# Fitting two helices to an Arabidopsis HSF-type domain

A binder that covers an oily patch must also cope with the polar groups scattered through it. This site, on an HSF-type DNA-binding domain-containing protein from Arabidopsis, mixes leucines, isoleucines and a phenylalanine with tyrosine hydroxyls and charged side chains. Burying carbon generally pays, while burying a polar group without a partner has a cost.

Target: MDPSSSIARKALDLLKKTYEVVDHPSTNSIISWGHDNKSFIIWDLEGFEKFLLPNILSPGNLGVYASYLKLYGFLKVESEQKWEFADDDFVRGHPELLEKITDRYKIYCQAFCAREGLII

Starting minibinder, 78 residues: MKAELIRRAREVLHRFFDRYLASRDRGDSGSAARRFIRAMYILYAVMRIVLDDDDADDLEDFRELLEELYEASERRRR

Co-folded model of the target and the binder:
Amino acid sequence: MDPSSSIARKALDLLKKTYEVVDHPSTNSIISWGHDNKSFIIWDLEGFEKFLLPNILSPGNLGVYASYLKLYGFLKVESEQKWEFADDDFVRGHPELLEKITDRYKIYCQAFCAREGLII
Amino acid sequence: MKAELIRRAREVLHRFFDRYLASRDRGDSGSAARRFIRAMYILYAVMRIVLDDDDADDLEDFRELLEELYEASERRRR
């Protein structure tokens, strides 16, 4: 598998794990779908970082996680007590659309490497 | 081949950092900082895929460079 496809696969794994905790009713007090079903909200930042994030991104922290989501194209809405992340292809009921996010990321990474002369 | 990729990745990382510093000195550093952070994450993602167990020291050296430059960028933004 070429490096850009491997990079996209790692991104997809992160997004699938994110989707699973967002969609699971048992975690709704910590993280859940936003009102338009195209965003998710982290209600409890400490609880997310301590109990859920290690299975999504390891090693890492909230800041690194947010940086990856922004790199993948998510828009971040923040407040002192909660974070919301939105993407048109992060949709409740449509986990198959996650590949559209990572396909765009793959193309972005390929373009970056080409522009900067990284031969991979 | 891996040595050349590592050398190039380090050159690219330094180039983005230098662009950020130049922009900050002009008082217009926000987009340059974002581009530096993005470059940092992309380069690390590439290195983690391309470098294997035999290259562990090189990957760690690259990670340390990332950390050094990130910390320097944070100090200068304060």

All structures and effects described here come from computation, not experiment.

The binder's first helix lies along the target's Phe112, Glu116 and Leu118. Its second runs from the target's Leu71 past Tyr68 to Ile7 and Pro3. Each variant makes its swaps on the working design, the best binder so far.

## The second helix and its neighbours

With Leu5→Met + Ile42→Phe, predicted affinity falls steeply, and the complex cannot be modelled reliably. Leu5 had rested against the target's Leu118 and Ile120, and Ile42 had nestled among its Leu71, Tyr108, Cys109 and Phe112. A ring may be too bulky for that space, though either swap could be responsible.

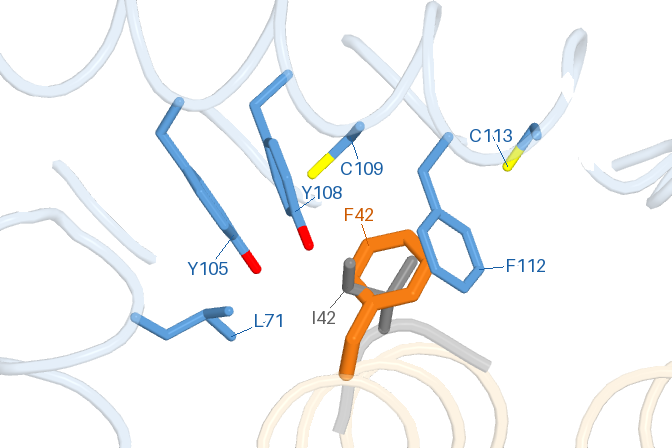
Ile42→Phe by the target's Leu71, Tyr108, Cys109 and Phe112, with the old side chain gray, the new one orange and target residues blue. The close-ups each come from a single predicted structure, whose polar contacts are dashed; only those that persist from model to model count as bonds in the text.

Tyr44→His sends computed binding down. The tyrosine had no lasting contact with the target, whereas histidine hydrogen-bonds to the target's Tyr68. The contacts alone do not explain the loss.

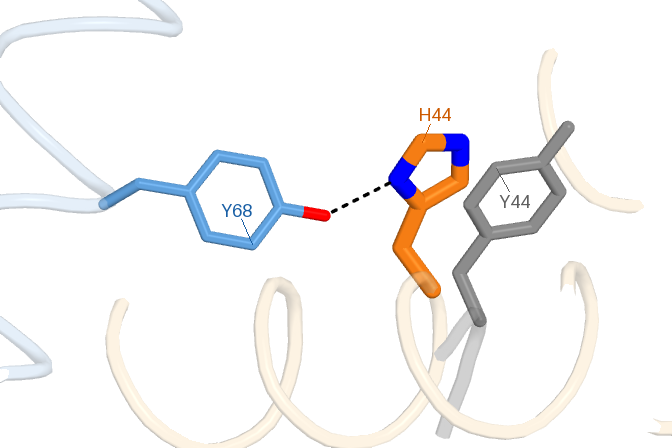
Tyr44→His beside the target's Tyr68.

Ala9→Phe + Ala45→Trp brings a large fall in predicted affinity and leaves the binder's placement uncertain. Ala9 had just grazed the target's Leu118, and Ala45 had sat against its Ile7. Large rings at either position could prop the proteins apart.

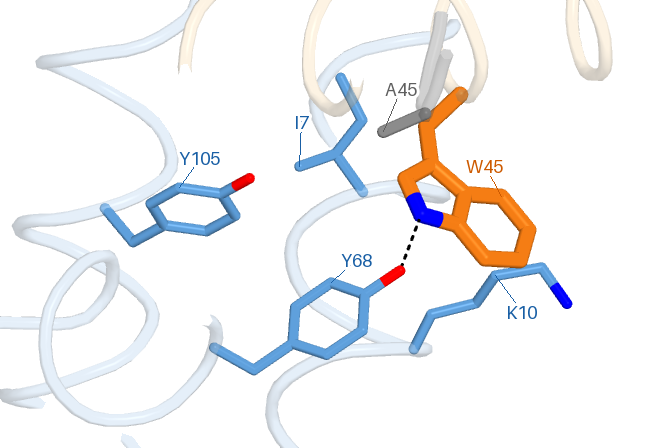
Ala45→Trp near the target's Ile7, Lys10, Tyr68 and Tyr105.

For Tyr44→His + Ala45→Asp, computed binding goes up. Asp45 keeps alanine's contact with the target's Ile7 and adds hydrogen bonds to its Tyr68 and Tyr105, while His44 only brushes Tyr68. Since histidine alone was unfavorable, aspartate probably supplies the gain, its carboxylate being a natural acceptor for tyrosine hydroxyls. Both swaps enter the working design.

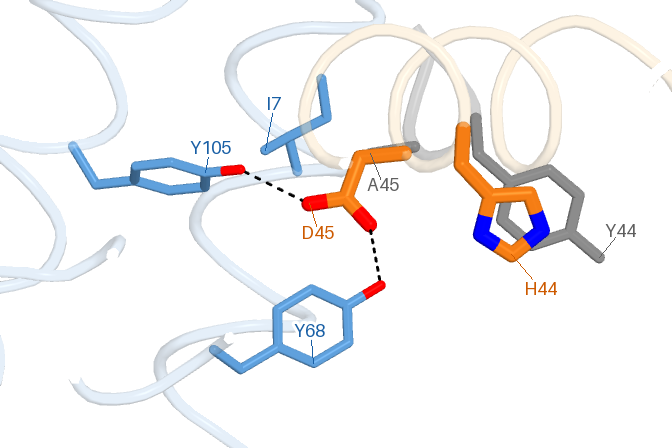
Tyr44→His + Ala45→Asp with the target's Ile7, Tyr68 and Tyr105.

## Along both sides of the interface

Predicted affinity falls with Arg8→Lys + Phe16→Trp. Lysine lies against the target's Gly117 and Leu118 but lacks arginine's hydrogen bond to the Glu116 backbone. Tryptophan keeps phenylalanine's contacts with the target's Phe112 and Glu116 and hydrogen-bonds to the latter. The lost backbone bond may matter, but the swaps cannot be separated.

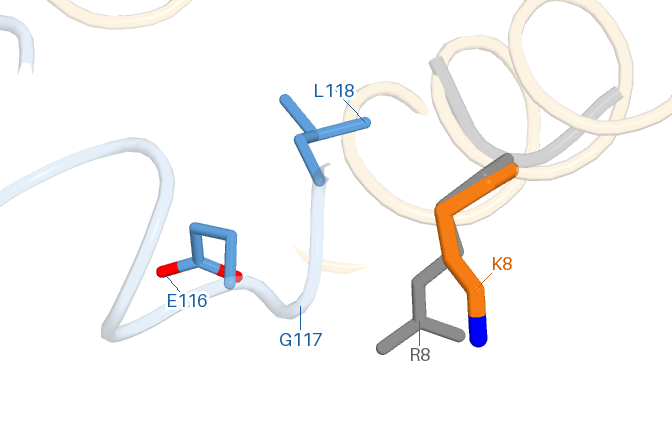
Arg8→Lys near the target's Glu116, Gly117 and Leu118.

Under Asp45→Leu + Ile49→Ser, computed binding goes down. Leucine touches the target's Tyr68 and Tyr105 but cannot hydrogen-bond to them. Ile49 had spanned the target's Pro3, Ser6, Ile7 and Lys10, whereas serine keeps Ile7 and forms a backbone hydrogen bond with Ser6. Leaving the tyrosines without aspartate is a plausible cost, though serine may contribute.

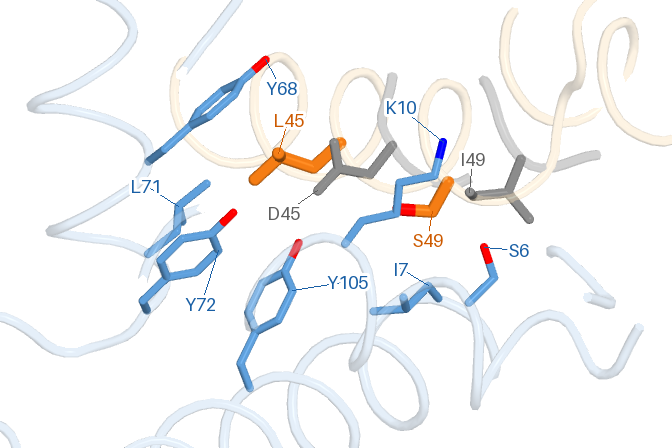
Asp45→Leu + Ile49→Ser among the target's Ser6, Ile7, Lys10, Tyr68 and Tyr105.

Leu5→Gln + Val12→Asn makes predicted affinity fall sharply. Glutamine lets go of the target's Leu118 and Ile120, and asparagine gives up valine's hold on Phe112 and Glu116, merely skimming Leu118. The binder's Arg8 and Arg15 also lose their bonds to the target's Glu116. Polar amides seem to loosen the first helix from this oily surface.

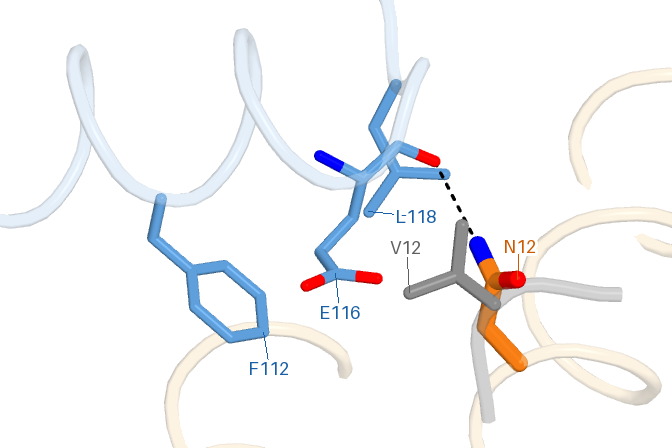
Val12→Asn with the target's Phe112, Glu116 and Leu118.

Computed binding also goes down for Leu5→Phe + Tyr41→Trp. Phe5 meets the same target residues as leucine did. Trp41 retains tyrosine's contacts with the target's Ser67 and Tyr68 and extends to Val64 and Leu71, while the binder's Arg38 shifts from Leu71 to Tyr108. The wider coverage does not pay, for no obvious reason.

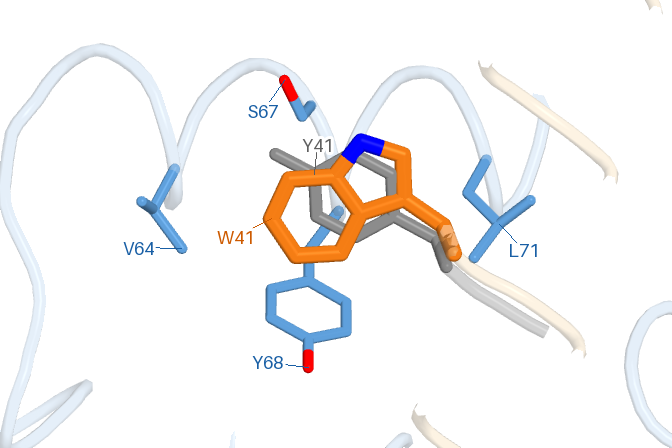
Tyr41→Trp against the target's Val64, Ser67, Tyr68 and Leu71.

## Around the target's Phe112, Glu116 and Leu118

Arg15→Leu leaves predicted affinity essentially unchanged. The salt bridge to the target's Glu116 disappears, and leucine finds no stable partner. An exposed ion pair competes with water, so this one may be worth little. The working design keeps arginine.

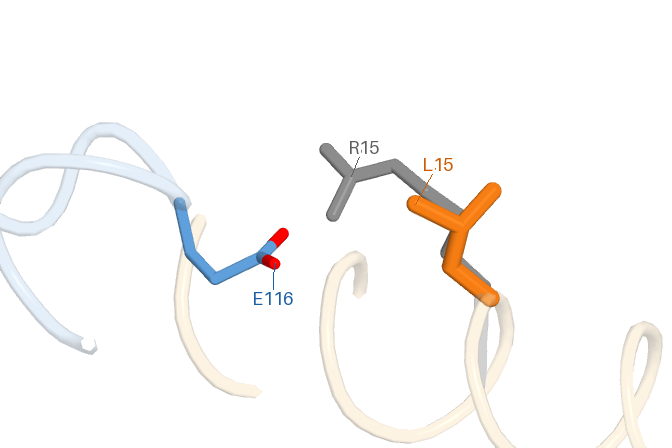
Arg15→Leu near the target's Glu116.

When Ala9→Met + Leu43→Ile is applied, computed binding goes down. Methionine presses on the target's Leu118, which alanine hardly reached, and isoleucine touches Phe112 as leucine did. The binder's Arg8 loses its bond to the target's Glu116 backbone, so added bulk may be nudging the first helix, although neither swap is isolated.

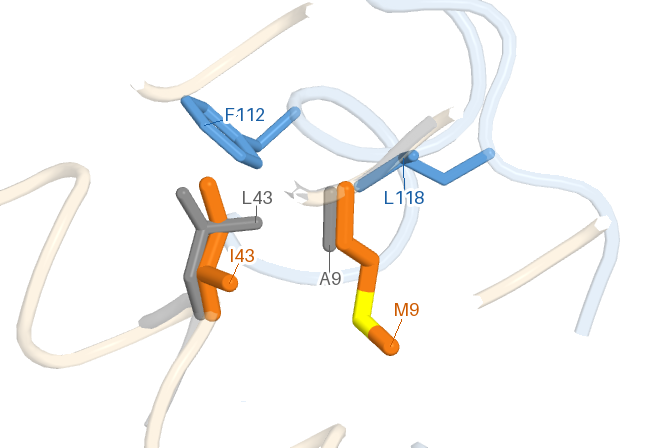
Ala9→Met + Leu43→Ile by the target's Phe112 and Leu118.

Ala9→Leu on its own produces a steep fall in predicted affinity. Leu9 gains a firm contact with the target's Leu118, but the binder's Leu5 loses its own. Every enlargement of position 9 has come with a predicted loss, suggesting that alanine leaves room the interface needs.

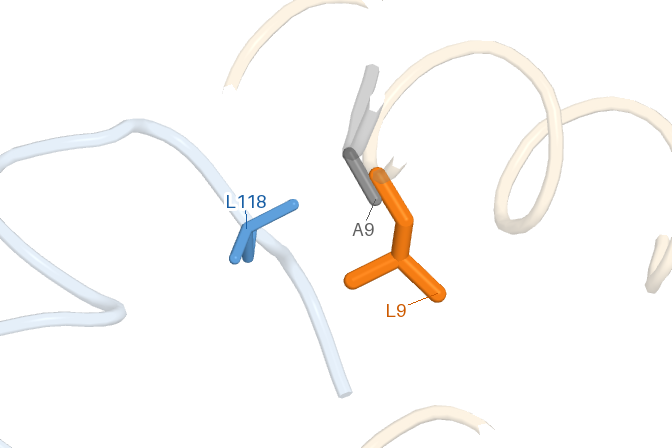
Ala9→Leu next to the target's Leu118.

After Phe16→Tyr, computed binding holds about level. The ring still lies against the target's Phe112 and Glu116, and the new hydroxyl allows hydrogen bonds to Arg115 and Glu116. These may only replace bonds to water, and phenylalanine stays.

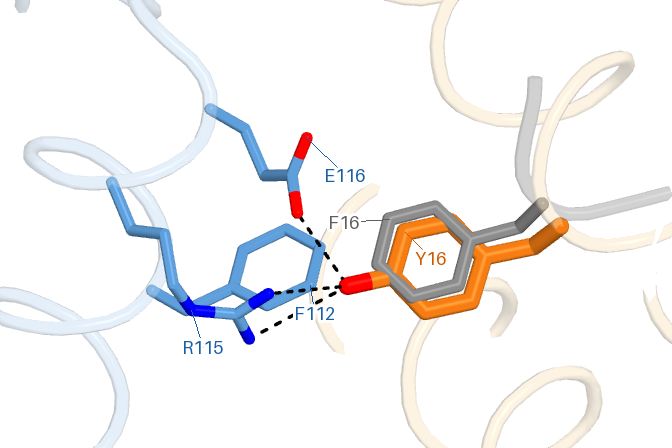
Phe16→Tyr with the target's Phe112, Arg115 and Glu116.

Predicted affinity scarcely moves for Arg15→Met. A glancing contact with the target's Glu116 replaces the salt bridge, again suggesting that the charge is dispensable. The swap is not adopted.

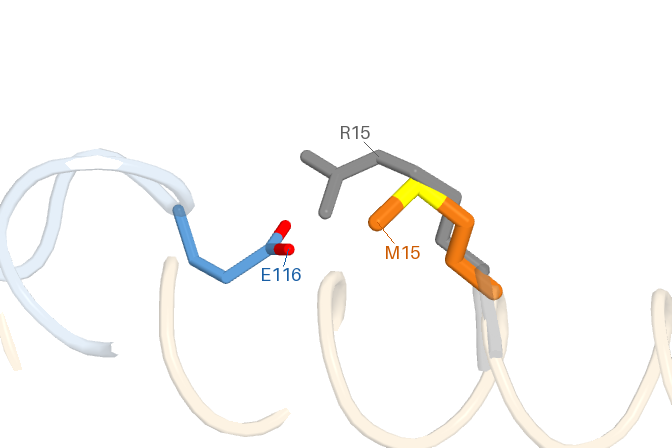
Arg15→Met beside the target's Glu116.

With Arg8→Glu + Leu43→Lys, computed binding goes far down, and no dependable arrangement of the complex emerges. Glutamate cannot donate arginine's hydrogen bond to the target's Glu116 backbone and may repel that residue's side chain. Lysine puts a charge where leucine met the target's Phe112. Either could be costly.

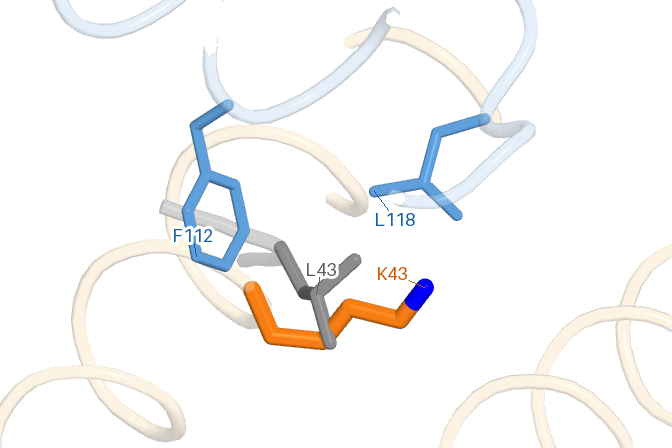
Leu43→Lys near the target's Phe112 and Leu118.

Arg15→His makes no appreciable difference to predicted affinity and is not carried forward. Histidine loses the salt bridge to the target's Glu116 and gains no persistent contact. Like leucine and methionine, it points to a permissive position.

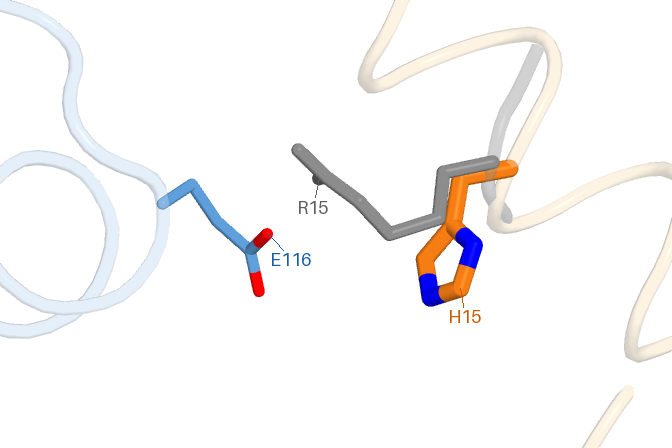
Arg15→His by the target's Glu116.

Val12→Phe causes a large fall in predicted affinity, with no trustworthy model of the bound state. Valine had fitted against the target's Phe112 and Glu116. Read alongside the asparagine variant, this suggests a space that suits a side chain both compact and nonpolar.

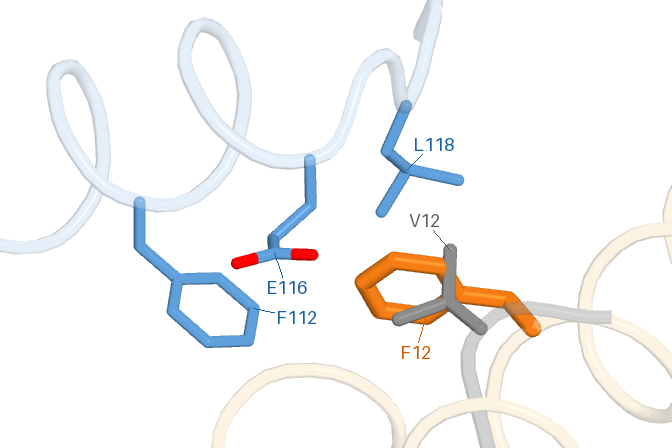
Val12→Phe among the target's Phe112, Glu116 and Leu118.

## Beside the target's N-terminal helix

With Ile49→Ala, predicted affinity rises, and the swap joins the working design. Alanine keeps isoleucine's contacts with the target's Pro3 and Ile7 and gives up Ser6 and Lys10, while the binder's Val50 now reaches the target's Ile120. A smaller side chain may let this stretch of helix settle better. Serine was small too, but it is polar and came with the removal of Asp45.

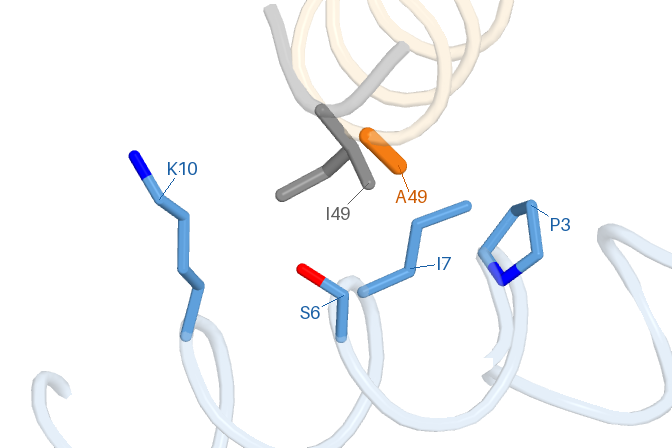
Ile49→Ala with the target's Pro3, Ser6, Ile7 and Lys10.

## What the target wants

The best design overall carries Tyr44→His + Ala45→Asp + Ile49→Ala. Its computed binding is far above that of the start, and its interface is modelled with confidence.

Final sequence: MKAELIRRAREVLHRFFDRYLASRDRGDSGSAARRFIRAMYILHDVMRAVLDDDDADDLEDFRELLEELYEASERRRR

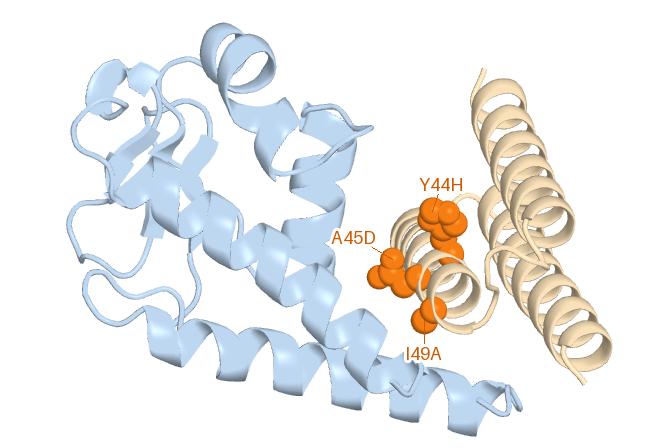
The final complex, with the target pale blue, the binder pale orange and side chains that differ from the start as orange spheres.

On the binder's second helix, the predictions favor aspartate at 45 to accept hydrogen bonds from the target's Tyr68 and Tyr105, and alanine at 49 against its Pro3 and Ile7. His44 is carried along with no evidence that it helps. Tyr41, Ile42 and Leu43 supply hydrophobic contact from the target's Tyr68 to its Phe112, and appear worth keeping, though they were changed only in pairs with other positions.

On the first helix, the predictions favor a tiny residue at 9, a compact nonpolar one at 12, and phenylalanine or tyrosine at 16. With evidence only from paired swaps, they also favor Leu5 against the target's Leu118 and Ile120, and Arg8 at its Glu116 backbone. Position 15 tolerates varied side chains.

The predictions argue against bulk at binder positions 9 and 12 and, less directly, against polar or charged groups facing the target's Phe112 and Leu118. Here, a side chain that fits the available space tends to fare better in the models than one that simply touches more.